# Designing a nanobody against citrate lyase acyl carrier protein

A phenylalanine on a helix of bacterial citrate lyase acyl carrier protein offers its ring to the nanobody studied here. All the structures and binding effects that follow, however plausible, are computed and not measured.

Target sequence: MKITKTGEAGREEKGDIYVKIEPASEGTGLKIDLTSSVERLYGERIRQTILDVLEEFGVEDAHVTAIDHGALDFVIRARVEAVLTYYSREEVSI

Starting nanobody: QVQLVESGGGLVQAGGSLRLSCAASGSDFSRLVIGWYRQAPGKQRELVAAITSKGKAYYADSVKGRFTLSRDNAKNTVYLQMNSLKPEDTAVYYCNVLPFEDYWGQGTQVTVSS

The two are predicted to dock like this:
Amino acid sequence: MKITKTGEAGREEKGDIYVKIEPASEGTGLKIDLTSSVERLYGERIRQTILDVLEEFGVEDAHVTAIDHGALDFVIRARVEAVLTYYSREEVSI
Amino acid sequence: QVQLVESGGGLVQAGGSLRLSCAASGSDFSRLVIGWYRQAPGKQRELVAAITSKGKAYYADSVKGRFTLSRDNAKNTVYLQMNSLKPEDTAVYYCNVLPFEDYWGQGTQVTVSS
């Protein structure tokens, strides 16, 4: 999947994660800029959860900005998937 | 723009079951990630379950094994089957579209008596 436009989900609220996914040039790979209130303990896990969803959708090149305030794993997955499915380009049927 | 209408709430004894419906109109429902939230008096609204466009469901630990999400794209509806209900499940239940929850409906009240 190519990311062709910027999409966002979530809020900077307790128990939630704000996620922004932006296009990146071909060959850039996946760049994740994470800020988390629990980064020391869970930062690697949060990054891996985001990567897992991106890889499931076959995203090769993107810039992700995430601002986390203690989101549980299922919240992170839902937010990332929502961005990928809602903001994907779709040709309108006739 | 998507309009969502919650229904199916009611009063039930602990251990009982209810099935909530979230009916959508206006958008391509099959591409939406739909979340169910609940808000008990004096508490923050919390996401309890979400179902992806491909039908994969995610659950909060507090409801896992008791609640089941499903979607019927032909009817533009998401269902939340709630089994083994506990008094702690008492709340107003809302559905909304992820990525953004800009508009909330009235919700549907679920009351679980002991």
């Amino acid at each position: 999947m190519k990311i062709t436009k910027t999409g966002e989900a979530g809020r900077e609220e307790k128990g939630d994660i704000y996620v922004k996914i932006e296009p990146a040039s071909e060959g850039t790979g996946l760049k994740i800029d994470l800020t988390s209130s629990v980064e020391r303990l869970y930062g690697e896990r949060i990054r891996q959860t985001i990567l897992d969803v991106l890889e499931e959708f076959g995203v090769e090149d993107a810039h992700v900005t995430a601002i986390d305030h203690g989101a549980l794993d299922f919240v992170i997955r839902a937010r990332v998937e929502a961005v990928l499915t809602y903001y994907s380009r779709e040709e309108v049927s006739i | 723009q998507v309009q969502l209408v919650e229904s199916g709430g009611g009063l039930v004894q602990a251990g009982g079951s209810l099935r909530l419906s979230c009916a959508a109109s206006g958008s391509d429902f099959s591409r939406l990630v739909i979340g169910w939230y609940r808000q008990a008096p004096g508490k923050q609204r919390e996401l309890v379950a979400a179902i992806t466009s491909k039908g994969k469901a995610y659950y909060a630990d507090s409801v896992k094994g008791r609640f089941t999400l499903s979607r019927d794209n032909a009817k533009n509806t998401v269902y939340l089957q709630m089994n083994s209900l506990k008094p702690e499940d008492t709340a107003v239940y809302y559905c909304n579209v992820l990525p953004f929850e800009d508009y909330w409906g009235q919700g549907t009240q679920v009351t679980v008596s002991s």

Numbering runs sequentially along each chain, with no antibody scheme. At the start, the binder's L47, Y58 and A60 gather around that phenylalanine, target F74. The binding loops CDR1 and CDR3 both reach target Y86, and binder E101 pairs with target R79.

## Step 1: Y58L/Y59F

Is Y58L/Y59F an upgrade over the starting design for binding?

Prediction: Yes, it's an upgrade, and both replacements are kept. In CDR2, L58 retains the tyrosine's packing against target F74 and R77 and adds A78, while position 59 only grazes F74 before and after. Leucine may fit the helix more snugly, but neither replacement is tested alone.

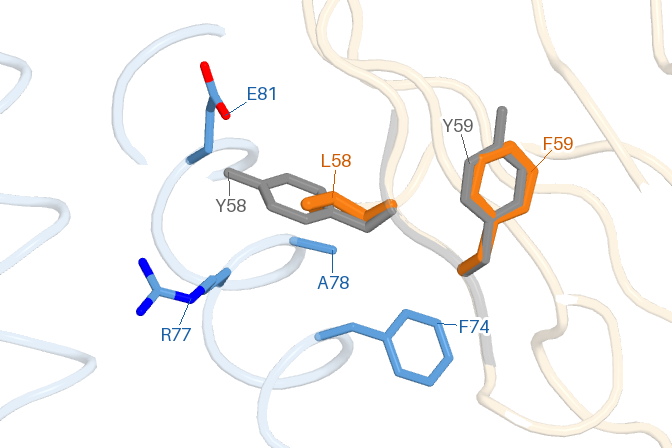
Y58L/Y59F near target F74, R77, A78 and E81, with old side chains gray, new ones orange and target residues blue. Dashes in these pictures mark polar contacts in a single prediction; some don't hold up in repeat predictions, and the text doesn't count them.

## Step 2: F100L

Evaluate F100L: better binder, worse binder, or equivalent?

Prediction: About equivalent, so F100 stays. In the best design so far, this CDR3 ring rests on target E8, whereas leucine rests on Y86. Trading one contact for another suggests that an aromatic ring is optional here.

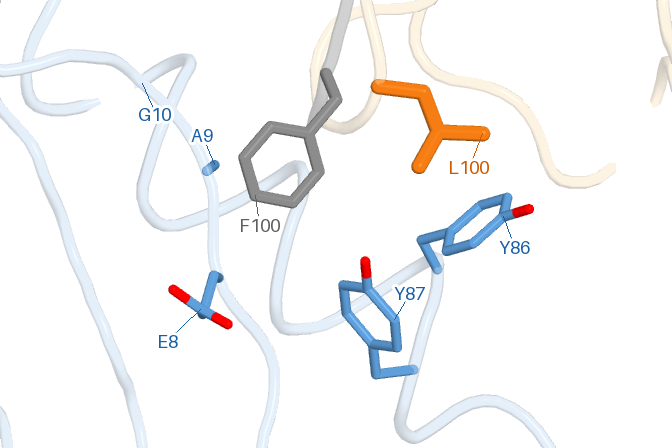
F100L with target E8, A9, G10, Y86 and Y87.

## Step 3: V33R/L58F

Is binding lower or higher after V33R/L58F?

Prediction: Much lower, and the pair is dropped. V33 in CDR1 sits against target E81 and A82, and L58 against F74, R77 and A78. The variant has no reliable modelled pose. Either larger side chain could crowd the helix.

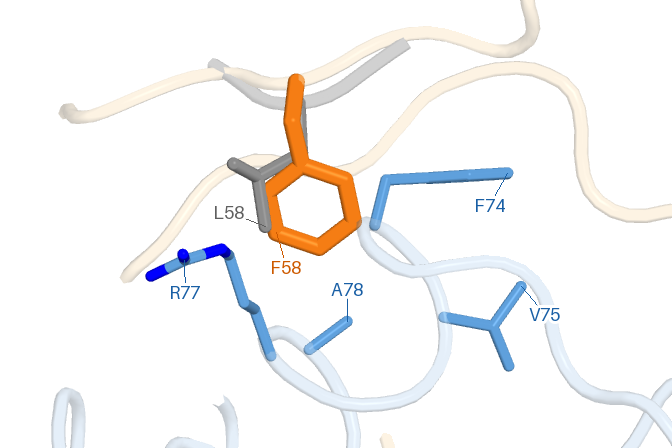
L58F, laid onto the earlier design's pose, with target F74, V75, R77 and A78.

## Step 4: E101Y

Does E101Y improve on the best design so far?

Prediction: No, it's a large downgrade. E101 in CDR3 forms a salt bridge with target R79 and a backbone hydrogen bond to R11. With tyrosine, the binder cannot be placed with confidence. A neutral ring probably makes a poor substitute for an acid between these arginines.

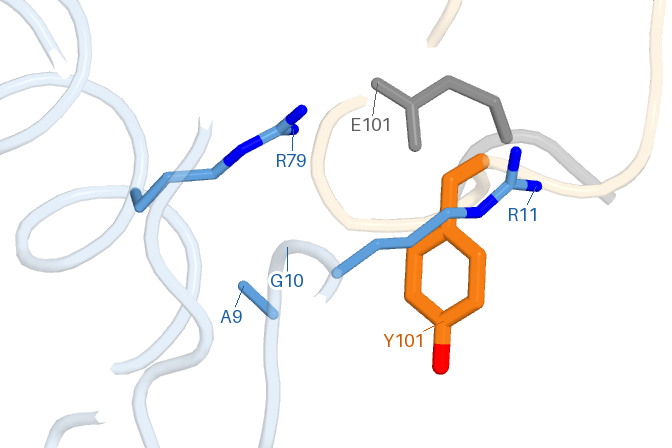
E101Y with target A9, G10, R11 and R79.

## Step 5: S53G/E101Y

Does S53G/E101Y make a better, worse or equivalent binder?

Prediction: A far worse binder, again with an uncertain pose. S53 in CDR2 only brushes target E81 and T85. Since E101Y alone, which removes the bridge to R79, already gives this result, glycine offers no rescue and its own effect is unknown.

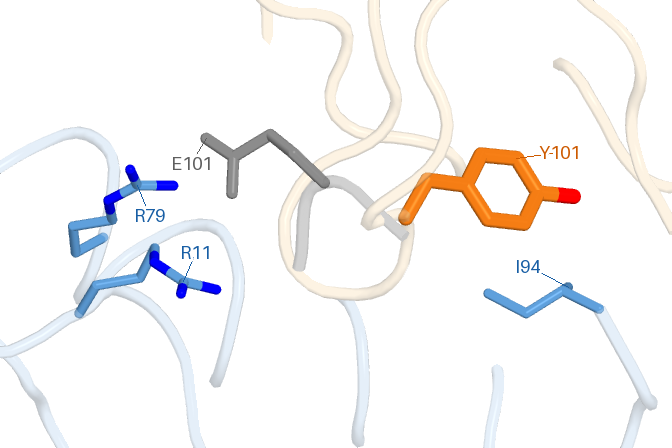
E101Y with target R11, R79 and I94.

## Step 6: D28V/R31D

Does binding fall or rise after D28V/R31D?

Prediction: It falls, and both CDR1 replacements are discarded. D28 forms a salt bridge with target R89, while valine finds no lasting contact. R31 lies against R89 and makes a backbone hydrogen bond to T85, while aspartate merely skims T85 and Y86. Either loss could be responsible.

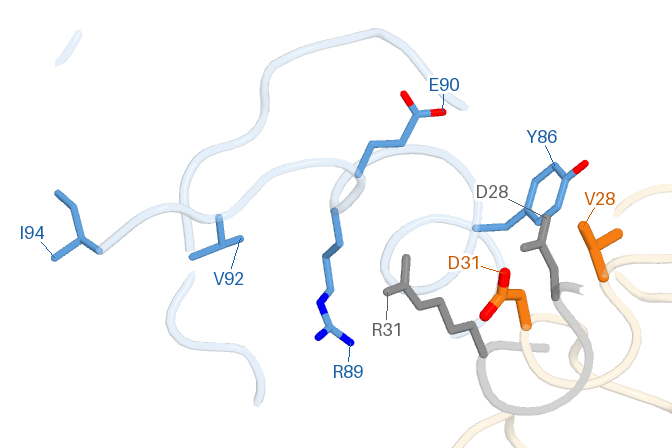
D28V/R31D with target Y86, R89, E90, V92 and I94.

## Step 7: T52S

Is T52S an upgrade for binding?

Prediction: No, it's a downgrade. T52 in CDR2 packs against target E81, and serine makes a hydrogen bond to it instead. Threonine's extra methyl group seems to supply a fit that the bond does not make up for.

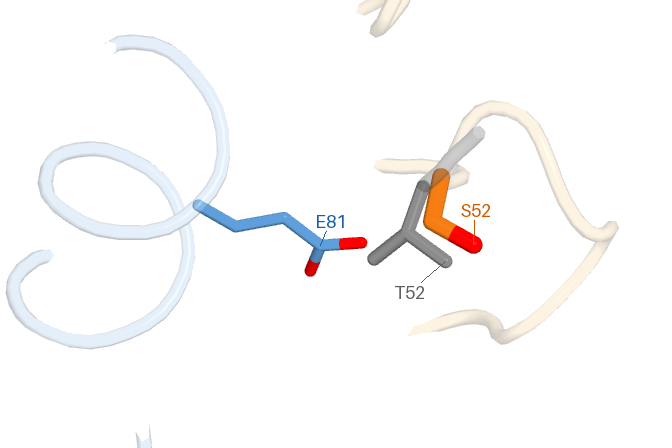
T52S with target E81.

## Step 8: L98I/E101R

Evaluate L98I/E101R: better, worse, or equivalent?

Prediction: A much worse binder, with no dependable pose. In CDR3, isoleucine changes the shape of the side chain resting on target A78, and arginine puts a positive charge where E101 meets target R11 and R79. Repulsion is plausible, though the two effects cannot be separated.

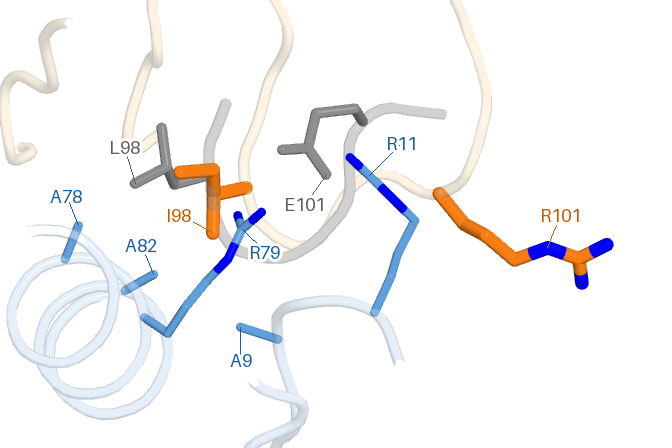
L98I/E101R with target A9, R11, A78, R79 and A82.

## Step 9: L98F

Is binding lower or higher after L98F?

Prediction: Lower, so L98 remains. Leucine touches target A78, and phenylalanine extends to R79 and A82 as well. The added contacts do not explain the decline, although the rigid ring may sit awkwardly against the helix.

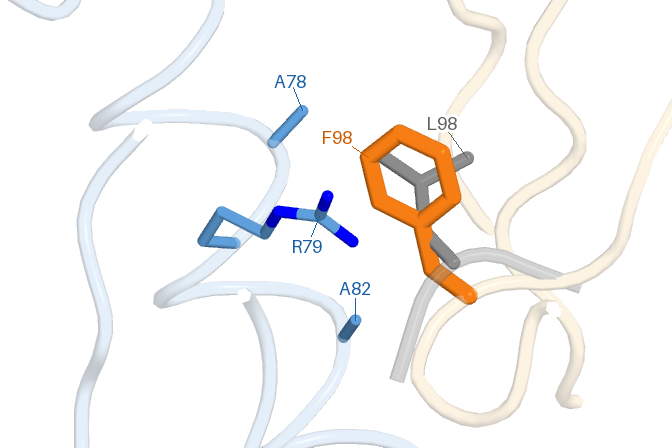
L98F with target A78, R79 and A82.

## Step 10: P99A

Is P99A an upgrade over the best design so far?

Prediction: Yes, a large one, and it is carried forward. P99 in CDR3 contacts target A9, A82, Y86 and Y87. Alanine keeps the tyrosines and adds a backbone hydrogen bond to Y87, while binder E101 gains a salt bridge with target R11. Removing proline's ring frees a backbone NH and may let the loop settle more comfortably.

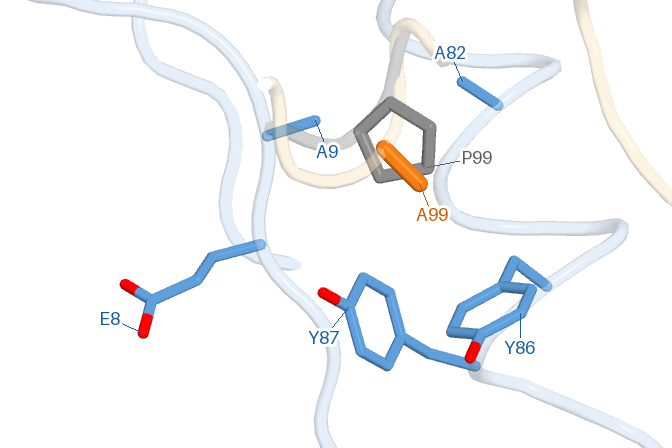
P99A with target E8, A9, A82, Y86 and Y87.

## Step 11: V33D/L58G

Is the binder better, worse or equivalent with V33D/L58G?

Prediction: Far worse, and its placement is uncertain. Aspartate brings a negative charge to where V33 meets target E81 and A82, and glycine removes the side chain covering F74, R77 and A78. Repulsion, lost packing or both may be at work.

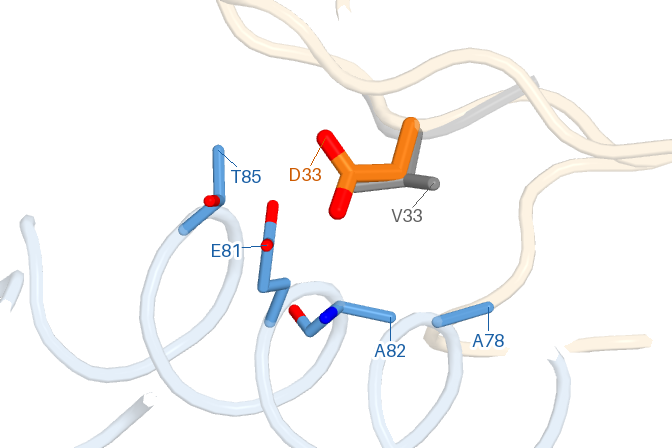
V33D with target A78, E81, A82 and T85.

## Step 12: T52S/A99W

Does T52S/A99W lower or raise binding?

Prediction: It lowers it sharply. W99 reaches target A9, A82, Y86 and R89 but loses alanine's bond to Y87, and S52 scarcely meets E81. Binder D102 gains a bridge to target R11, yet CDR1 loses contacts with T85, Y86 and E81. Tryptophan may push the binder out of position, though T52S is already unfavorable alone.

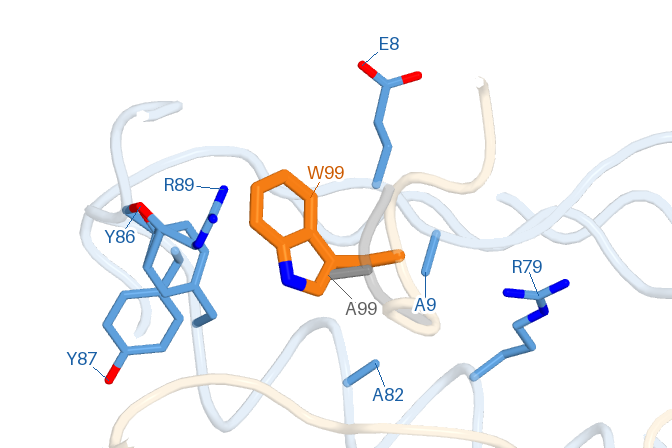
A99W with target E8, A9, R79, A82, Y86, Y87 and R89.

## Step 13: S53N/F59L

Is S53N/F59L an upgrade for binding?

Prediction: No, it's a sideways move and is not adopted. N53 leans on target T85 as serine now does, and L59 stays marginal to F74. Binder K56 gains a salt bridge with target E81, perhaps offsetting the loss of R31's bond to T85 and V33's packing on E81.

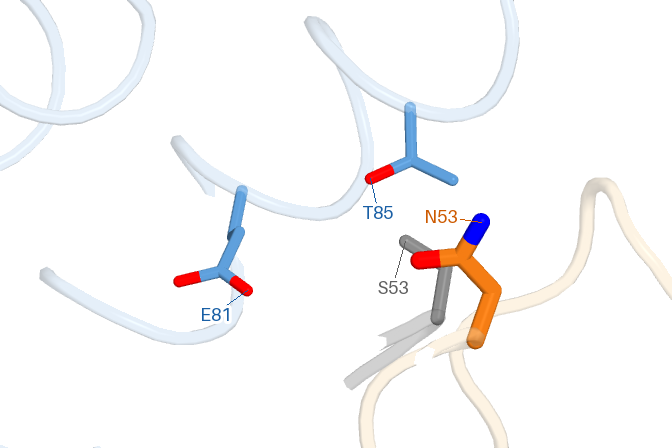
S53N with target E81 and T85.

## Step 14: T52D

Evaluate T52D: better binder, worse binder, or equivalent?

Prediction: A far worse binder. Where threonine packs against target E81, aspartate sets one negative charge beside another. The likely repulsion seems to spread, as binder R31 and S53 lose their contacts with target T85, and V33 loses E81.

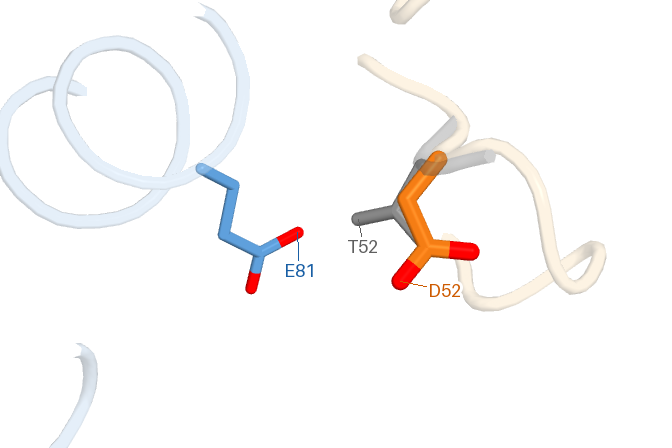
T52D with target E81.

## Step 15: E101D

Is binding lower or higher after E101D?

Prediction: Higher, and D101 joins the best design so far. Aspartate preserves the salt bridges with target R11 and R79 and the backbone bond to R11, while binder L58 loses touch with target R77. These contacts do not explain the gain, but a shorter acid may give up less flexibility on binding.

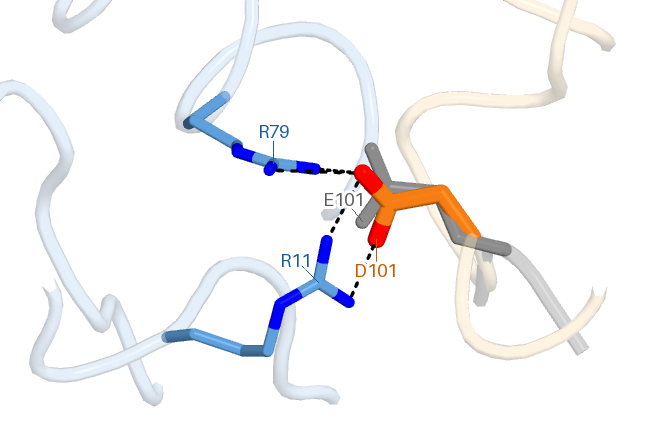
E101D with target R11 and R79.

## Step 16: D101R

Is D101R an upgrade over the best design so far?

Prediction: No, it's a downgrade. Arginine keeps the backbone bond to target R11 but trades the bridges with R11 and R79 for one with E8, a hydrogen bond to G10's backbone and packing on Y18. Binder Y37 gains a hydrogen bond to target R79, while T52 loses one to E81 and A99 loses its hold on Y87. The new partners apparently do not repay these losses.

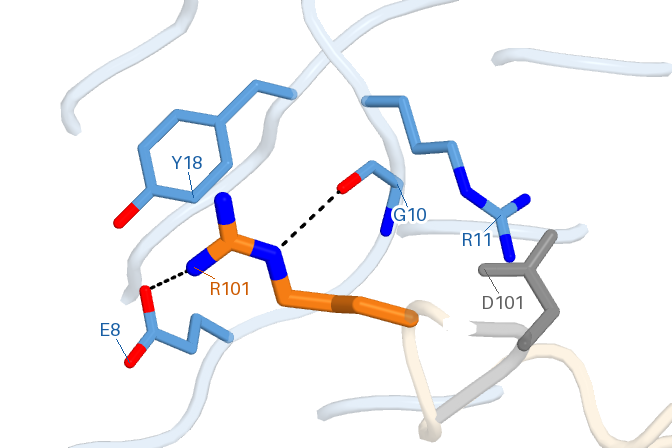
D101R with target E8, G10, R11 and Y18, the old binder laid onto the new pose.

## The resulting design

The best design overall carries Y58L/Y59F/P99A/E101D. It is predicted to bind far better than the starting nanobody, with a confidently modelled interface.

Final sequence: QVQLVESGGGLVQAGGSLRLSCAASGSDFSRLVIGWYRQAPGKQRELVAAITSKGKALFADSVKGRFTLSRDNAKNTVYLQMNSLKPEDTAVYYCNVLAFDDYWGQGTQVTVSS

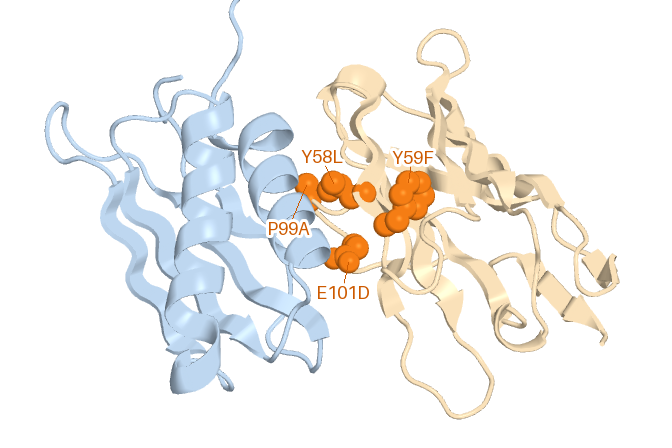
The whole final complex, with the target pale blue, the binder pale orange and side chains that differ from the start as orange spheres.

## What this target wants from a binder

The predictions favor modest nonpolar side chains along the target's helical face. Binder L47, L58 and A60 surround target F74, L58 and L98 meet A78, V33 meets E81 and A82, and L32 and F100 rest on Y86. Leucine serves about as well at 100, but phenylalanine is disfavored at 98. At 99, alanine is preferred to proline and makes a backbone bond to target Y87.

They also favor an acid at binder position 101, aspartate over glutamate, facing target R11 and R79, with D102 also pairing with R11. Threonine suits position 52, where it both packs against and hydrogen bonds to target E81.

The replacements to avoid, on these predictions, are aspartate or serine at 52 and tyrosine or arginine at 101. Tryptophan at 99 and the replacements tried at 28, 31 and 33, along with phenylalanine or glycine at 58, fare poorly too, though only paired variants speak against them.